The target is the 10 kDa chaperonin from Bacillota: MLKPLHDYVLLEKEKVEKTTSSGIILTSGKEKSKLAVVKAIGTGVEKPEYKVGDRVLYREYAGTNMKVDDEEFIVIKDEDIIACEG

The starting nanobody, numbered sequentially along its chain, is: QVQLVESGGGSVQPGGSLRLSCVVSGYTSYIFAMGWFRQVPGKGLEWVSGIRIYGGTTYYADSVKGRFTISQDNAKNTVYLQMNSLKPEDTAMYYCAASRGLSLLLERMKYWGKGTQVTVSS

Structure prediction before any mutation:
Amino acid sequence: MLKPLHDYVLLEKEKVEKTTSSGIILTSGKEKSKLAVVKAIGTGVEKPEYKVGDRVLYREYAGTNMKVDDEEFIVIKDEDIIACEG
Amino acid sequence: QVQLVESGGGSVQPGGSLRLSCVVSGYTSYIFAMGWFRQVPGKGLEWVSGIRIYGGTTYYADSVKGRFTISQDNAKNTVYLQMNSLKPEDTAMYYCAASRGLSLLLERMKYWGKGTQVTVSS
């Protein structure tokens, strides 16, 4: 798993869920929302207002998108995380 | 460094109940999904149920929906599978598995227990 550096945060995108015979997949064809799940927080983020596992809203078009094994991630600066689902 | 240990298997009559437990140890903070899978000898693994650890969303295969309940006790690092109204077709070795991602797919499960046998017969 990537470890975000500095004040970066690793998020995993939430997608529309689909049931298969081998489990539940998250399809990348349609995003459930702009909310993503916090996977890791860079050590340069001081006093984060969110924690690993939280669902957060991030600024549109911010961050670096990447895809690993059909899972979609975003590496984004702390400042571009704009809300946390309570 | 993550270890999974299942327990709670056994033999019951049709219509009976069992509760399986899966105790998670090691570095548990980056486990995001867990599931139960089962295997009849000579067949592939079948997904039974899953749970997203953060948020607690639960999922079930159609064959067990309404009869089985997955739950978690984070204080004990334990995931449970309550199996009610058991049928002979539920006879299998049951495995718990864990993933570092949100997906509950068999292919995404990185950590596996050794399994616990469930036998449903008269």
């Amino acid at each position: 798993m990537l470890k975000p550096l500095h004040d970066y945060v690793l998020l995993e995108k939430e997608k529309v869920e689909k049931t298969t015979s081998s489990g539940i997949i998250l399809t990348s064809g349609k995003e459930k929302s702009k909310l993503a799940v916090v996977k890791a927080i860079g050590t340069g983020v001081e006093k984060p207002e969110y924690k690993v596992g939280d669902r957060v809203l991030y600024r549109e078009y911010a961050g670096t998108n990447m895809k690993v094994d059909d899972e979609e991630f975003i590496v984004i600066k702390d400042e571009d995380i704009i809300a946390c689902e309570g | 460094q993550v270890q999974l240990v299942e327990s709670g298997g056994g033999s019951v009559q049709p219509g009976g109940s069992l509760r399986l437990s899966c105790v998670v140890s090691g570095y548990t903070s980056y486990i995001f999904a867990m599931g139960w899978f089962r295997q009849v000898p000579g067949k592939g693994l079948e997904w039974v149920s899953g749970i997203r650890i953060y948020g607690g969303t639960t999922y079930y295969a159609d064959s067990v929906k309404g009869r089985f309940t997955i739950s978690q006790d984070n204080a004990k690092n334990t995931v449970y599978l309550q199996m009610n109204s058991l049928k002979p077709e539920d006879t299998a070795m049951y495995y718990c598995a864990a993933s570092r991602g949100l997906s509950l797919l068999l292919e995404r499960m990185k950590y596996w227990g050794k399994g616990t046998q469930v036998t449903v017969s008269s």

All structures here are modeled, and the effects on binding are estimates that no experiment has tested.

What happens when the nanobody has tyrosine in place of Arg52, threonine in place of Tyr54 and isoleucine in place of Ser103? The design is predicted to be strongly deleterious compared with the starting sequence, our reference, and has no reliable pose. In CDR2, Arg52 forms salt bridges with the target's Glu14 and Glu17, while Tyr54 rests against its Val52 and Gly53. Losing the charge or the ring could matter more than changing Ser103, which only grazes the target.

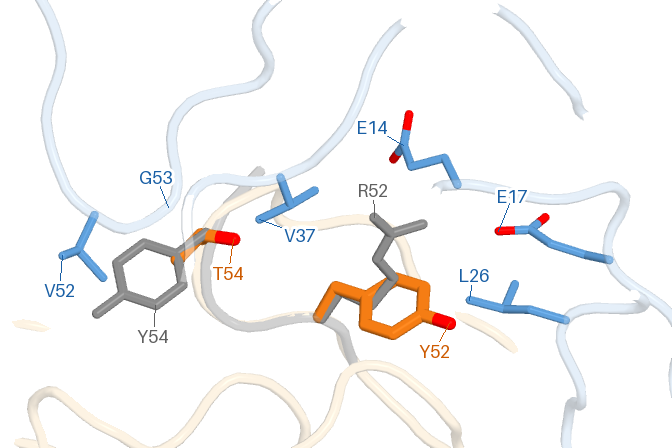
Tyrosine at 52 and threonine at 54 are laid onto the reference pose near target Glu14, Glu17 and Val52, with old side chains gray, new ones orange and target residues blue. Only one of the repeated predictions is pictured each time, with dashes for its possible hydrogen bonds; the text follows the consensus of the predictions, so the two can differ.

How about lysine in place of Tyr30, aspartate in place of Leu102 and valine in place of Leu104? Together they are predicted to be very harmful, leaving the placement uncertain. Leu102, in CDR3, packs against the target's Glu12, Leu26 and Val37, so aspartate would plausibly put a negative charge beside another and among nonpolar groups.

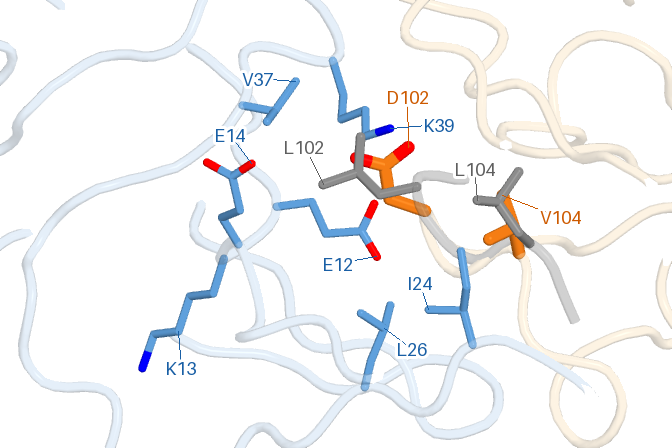
Aspartate at 102 and valine at 104 appear with target Glu12, Ile24, Leu26 and Val37.

Does aspartate in place of Arg100, in CDR3, make a difference? It is predicted to be neutral, and the reference stays. Both residues hydrogen-bond to the target's Lys39 through their backbone, which probably explains why reversing the charge matters so little.

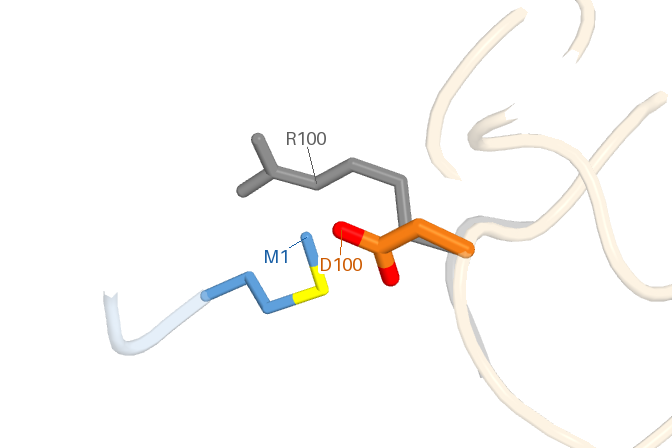
Aspartate at 100 is shown with target Met1.

What of methionine in place of Phe32, asparagine in place of Ser103 and tyrosine in place of Leu105? This set is predicted to be severely deleterious, and no convincing complex emerges. Phe32, in CDR1, lies against the target's Val37, Lys39 and Val52, and Leu105, in CDR3, against its Ser22 through Ile25. Flexible methionine may replace a flat ring poorly, or tyrosine may crowd its neighbors.

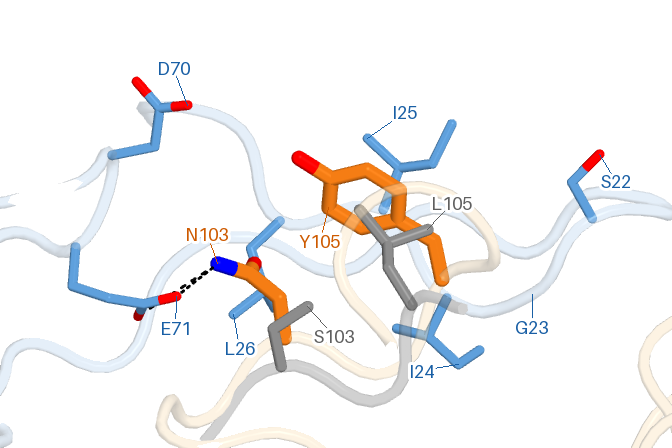
Tyrosine at 105 and asparagine at 103 appear with target Ser22 through Leu26.

How does the nanobody fare with glycine in place of Phe32, proline in place of Arg100 and phenylalanine in place of Leu102? The predicted effect is very harmful, with no settled pose. Glycine removes the side chain that covers the target's Val37 and Val52, and proline, having no amide hydrogen, could disturb the backbone bond to its Lys39.

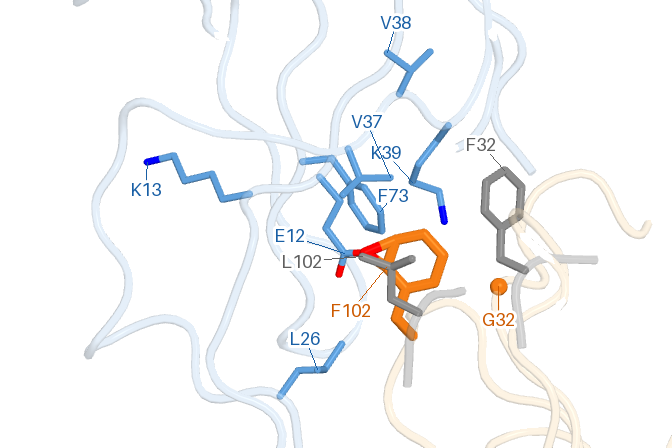
Phenylalanine at 102 and glycine at 32 appear with target Glu12, Val37 and Lys39.

What follows from phenylalanine in place of Tyr30, threonine in place of Phe32 and arginine in place of Leu104? They are predicted to be highly deleterious, and the model cannot place the nanobody reliably. Phenylalanine keeps a ring for the target's Met1, so suspicion falls more on the shrunken residue 32 or the charge introduced where Leu104 meets the target's Ile24.

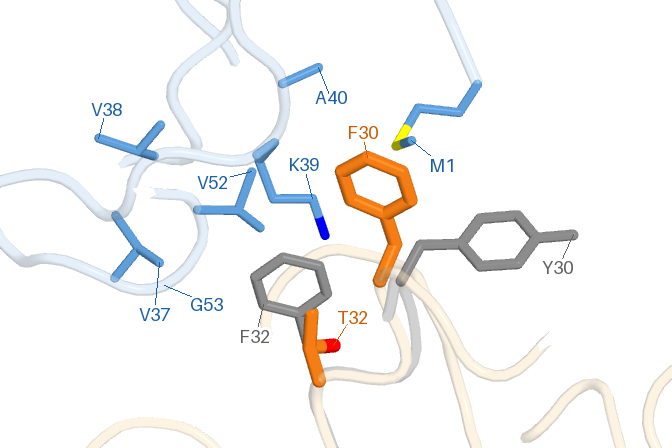
Phenylalanine at 30 and threonine at 32 are overlaid on the reference pose near target Met1, Val37 and Val52.

Suppose leucine stands in place of Arg52, serine in place of Arg100 and methionine in place of Leu104: what then? The design is predicted to be very harmful to binding and lacks a dependable pose. Position 100 has already tolerated a change and methionine stays nonpolar, so the likeliest cause is losing Arg52's pairing with the target's glutamates.

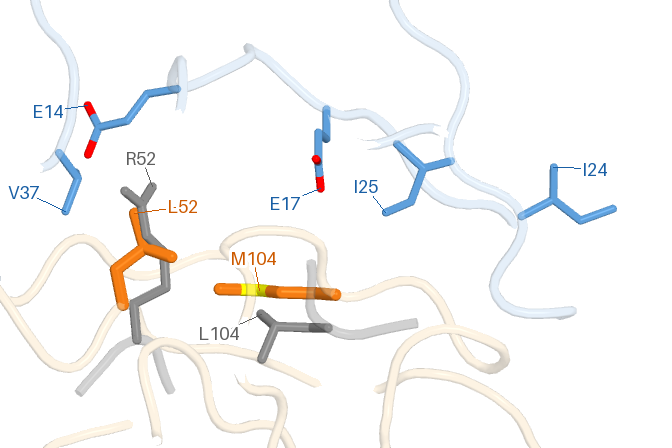
Leucine at 52 and methionine at 104 appear with target Glu14, Glu17 and Ile24.

What comes of asparagine in place of Tyr54, valine in place of Leu104 and glycine in place of Arg108? A strongly deleterious effect is predicted, with the complex unresolved. Arg108, in CDR3, hydrogen-bonds to the backbone of the target's Asp69 and forms salt bridges with its Asp70 and Glu71. Glycine offers no side chain for this, though the other two substitutions may share the blame.

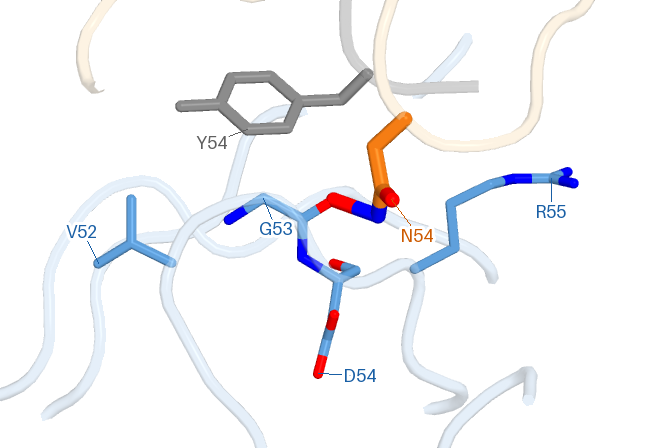
Asparagine at 54 is shown with target Val52 through Arg55.

How do histidine in place of Phe32, phenylalanine in place of Tyr54 and tyrosine in place of Arg108 perform? They are predicted to be severely harmful, giving no trustworthy pose. Histidine brings polarity to the target's Val37 and Val52, and tyrosine cannot form Arg108's salt bridges; either could be responsible.

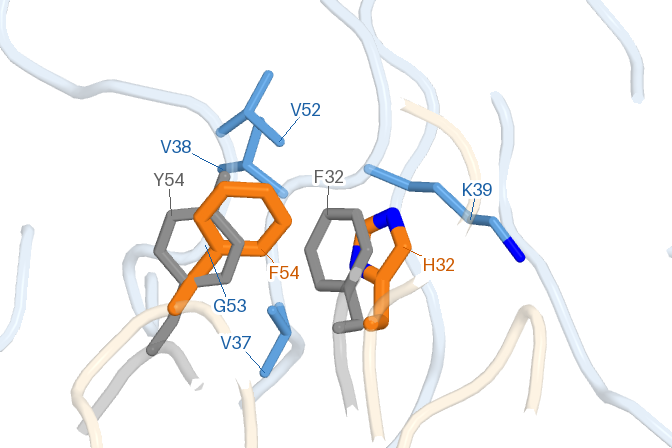
Histidine at 32 and phenylalanine at 54 appear with target Val37, Lys39, Val52 and Gly53.

What about alanine in place of Leu102, leucine in place of Ser103 and tyrosine in place of Arg108? This CDR3 combination is predicted to be highly deleterious, and its placement is uncertain. Alanine is probably too short to reach the target's Val37 as leucine does, while the acidic Asp69 to Glu71 stretch again loses its positive partner.

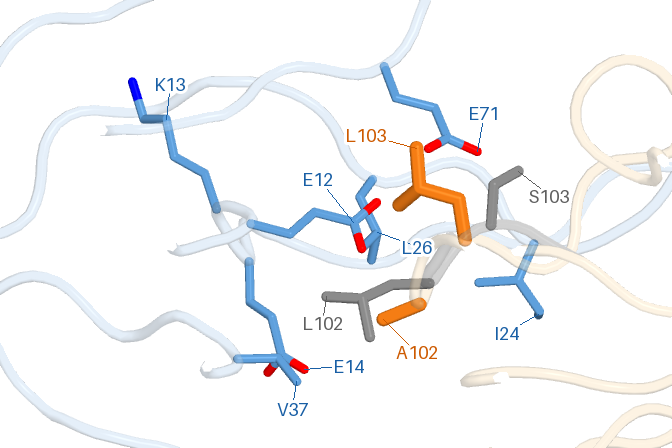
Alanine at 102 and leucine at 103 appear with target Glu12, Ile24, Val37 and Glu71.

What is the effect of lysine in place of Arg52, glutamine in place of Tyr54 and glutamate in place of Arg100? It is predicted to be very harmful, with no credible pose. Lysine keeps the charge but may not span the target's Glu14 and Glu17 as arginine does, and glutamine lacks the ring that lies over its Val52 and Gly53.

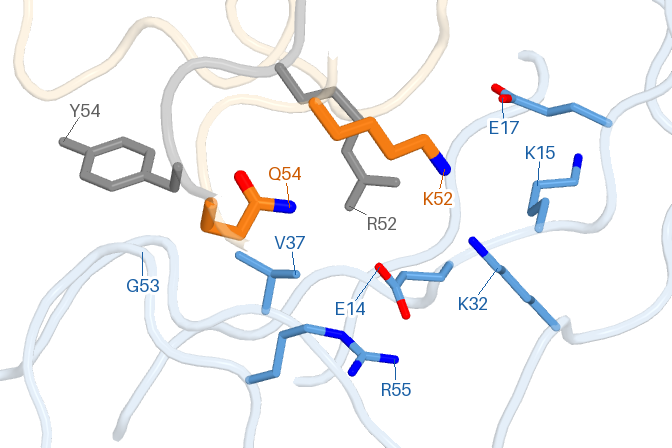
Glutamine at 54 and lysine at 52 appear with target Glu14, Glu17 and Gly53.

And tyrosine in place of Ser29, aspartate in place of Tyr30 and phenylalanine in place of Arg108? These are predicted to be strongly deleterious, leaving no clear binding mode. Ser29 only brushes the target's Val52, but Tyr30's packing on its Met1 and Arg108's salt bridges are both at stake, and their shares cannot be separated.

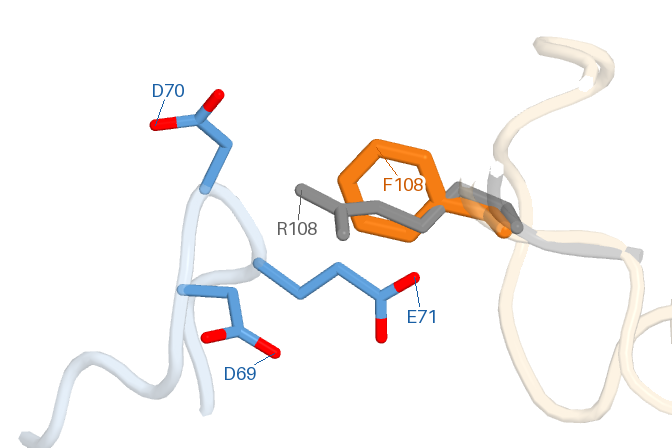
Phenylalanine at 108 is shown with target Asp69, Asp70 and Glu71.

What does tyrosine in place of Gly101, in CDR3, do? It is predicted to be beneficial, and this design becomes the reference. Glycine hardly reaches the target, whereas tyrosine packs against its Glu12, Asp69, Glu71 and Phe73 and hydrogen-bonds to Asp69. A ring with a polar tip seems to suit this partly aromatic, partly acidic patch. The nanobody's Leu102 and Arg108 also gain packing, while Tyr30, Trp47 and Leu105 lose some.

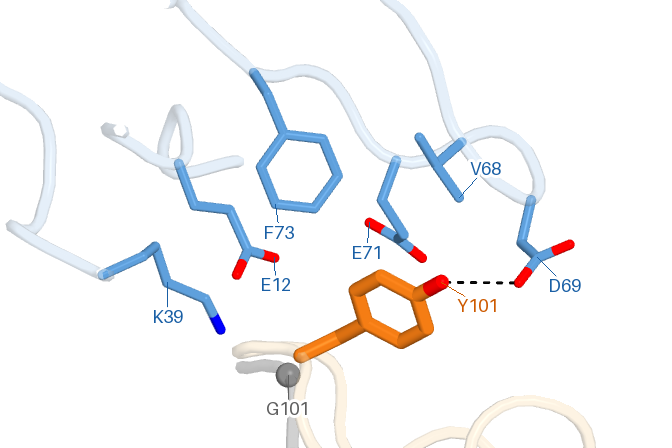
Tyrosine at 101 is shown with target Glu12, Asp69, Glu71 and Phe73.

With Tyr101 retained, how do tryptophan in place of Phe32, tyrosine in place of Arg52 and leucine in place of Tyr59 fare? They are predicted to be very harmful, and no pose is dependable. The target's Glu17 would lose both its salt bridge to Arg52 and its hydrogen bond to Tyr59, and tryptophan may be too large for Phe32's site.

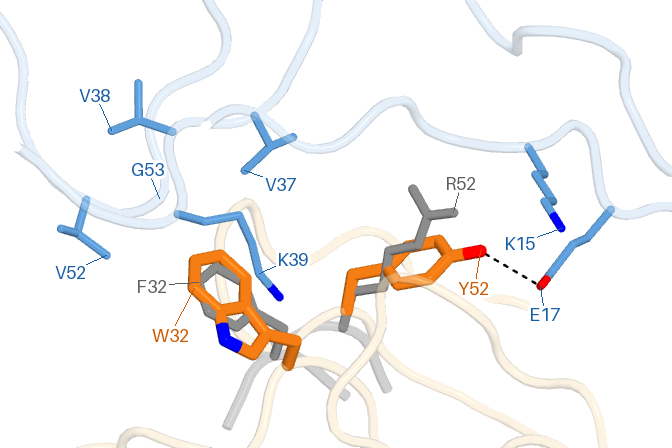
Tryptophan at 32 and tyrosine at 52 appear with target Glu17, Val37 and Val52.

What if threonine is put in place of Phe32, glutamine in place of Tyr54 and serine in place of Arg100? The result is predicted to be severely deleterious, without a reliable complex. Both rings flanking the target's Val52 give way to polar side chains, a likelier cause than the change at tolerant position 100.

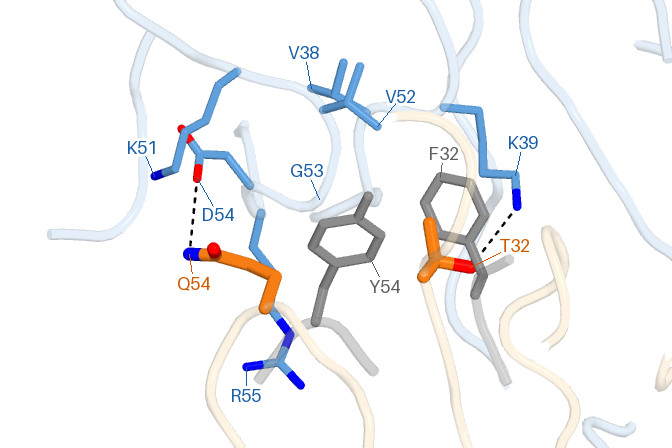
Glutamine at 54 and threonine at 32 appear with target Lys39, Val52 and Gly53.

How does phenylalanine in place of Leu102 behave alone? It is predicted to be harmful. The ring keeps the backbone bond to the target's Glu12 and the packing on Glu12 and Val37, and trades Glu14 for Lys39 and Gly53. The pose shifts, however: the nanobody's Phe32 leaves the target's Val37 and Val52 for Met1, Tyr54 loses Gly53, and Arg108 nears the like-charged Lys15. The extra bulk apparently displaces its neighbors.

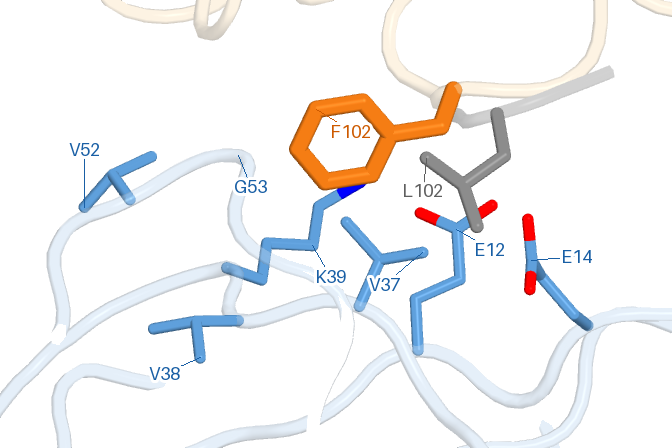
Phenylalanine at 102 is shown with target Glu12, Val37, Lys39 and Gly53.

What results from glycine in place of Ala33, methionine in place of Leu104 and glycine in place of Leu105? The trio is predicted to be helpful and is carried into the reference. Position 33 has no steady target contact either way. Both leucines pack on the target's Ile24 in the previous reference; Met104 keeps that contact, and both it and Gly105 now bond backbone to backbone with Ile24. The nanobody's Ser103 and Leu106 add hydrogen bonds to the target's Ile24 and Ser22, and framework Trp47 regains Ser22, though Arg52 loses Glu14. Less bulk at 105 may let the two backbones pair more closely, but no substitution can be credited alone.

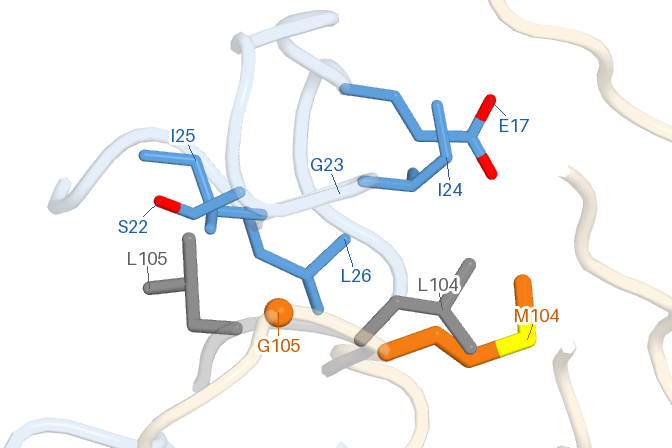
Glycine at 105 and methionine at 104 appear with target Ser22 through Leu26.

What about histidine in place of Tyr30, threonine in place of Ser99 and threonine in place of Arg100? This design is predicted to be beneficial and takes over as the reference. His30 packs on the target's Met1 like tyrosine, Thr100 keeps the backbone bond to its Lys39, and position 99 still makes no steady contact. The nanobody's Ser103 even loses its hydrogen bond, so the contacts do not explain the gain.

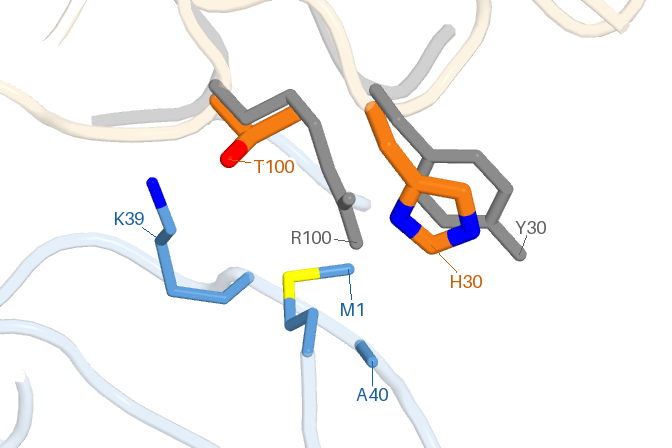
Threonine at 100 and histidine at 30 appear with target Met1, Lys39 and Ala40.

How does leucine in place of Phe32 turn out? It is predicted to be strongly deleterious, and by itself leaves the nanobody without a reliable pose. Leucine is also nonpolar, so the target's Val37, Lys39 and Val52 appear to need phenylalanine's particular size and shape. This fits the poor showing of every design that replaces Phe32.

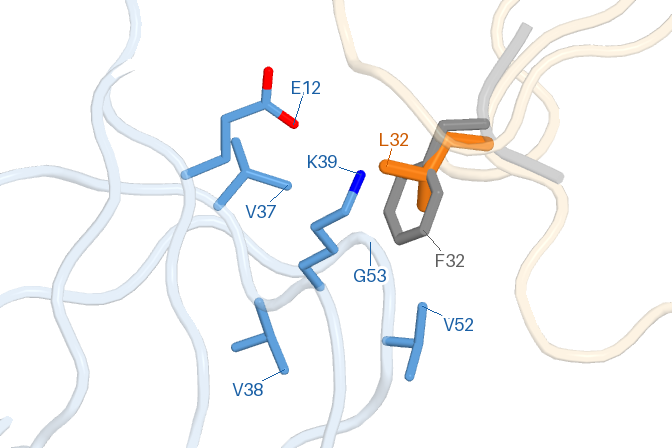
Leucine at 32 is shown with target Val37, Lys39 and Val52.

The best design carries His30, Gly33, Thr99, Thr100, Tyr101, Met104 and Gly105. It is predicted to bind far better than the starting nanobody, with a confidently modeled interface.

Its sequence is: QVQLVESGGGSVQPGGSLRLSCVVSGYTSHIFGMGWFRQVPGKGLEWVSGIRIYGGTTYYADSVKGRFTISQDNAKNTVYLQMNSLKPEDTAMYYCAATTYLSMGLERMKYWGKGTQVTVSS

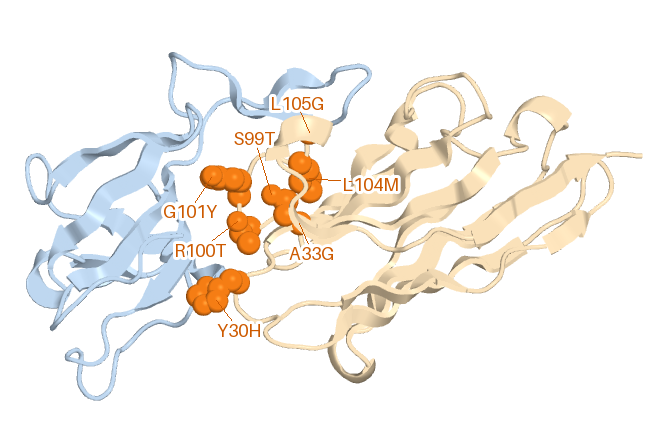
The final complex shows the target in pale blue, the nanobody in pale orange and the substituted side chains as orange spheres.

Against this target, the predictions favor three nanobody side chains most directly: Phe32 on the target's Val37, Lys39 and Val52; Tyr101 reaching its Asp69, Glu71 and Phe73; and Leu102, rather than a bulkier ring, beside its Glu12 and Val37. They also favor backbone pairing of nanobody residues 104 to 106 with the target's Ser22 and Ile24, seen with methionine at 104 and glycine at 105. Position 100 binds through its backbone and accepts quite different side chains.

The predictions also support keeping Arg52 and Tyr59 facing the target's Glu17, Tyr54 over its Val52 and Gly53, and Arg108 at its Asp69 and Glu71, although these residues are only ever changed alongside others. What they argue against is replacing Phe32, crowding position 102, and removing the arginines that face the target's acidic patches.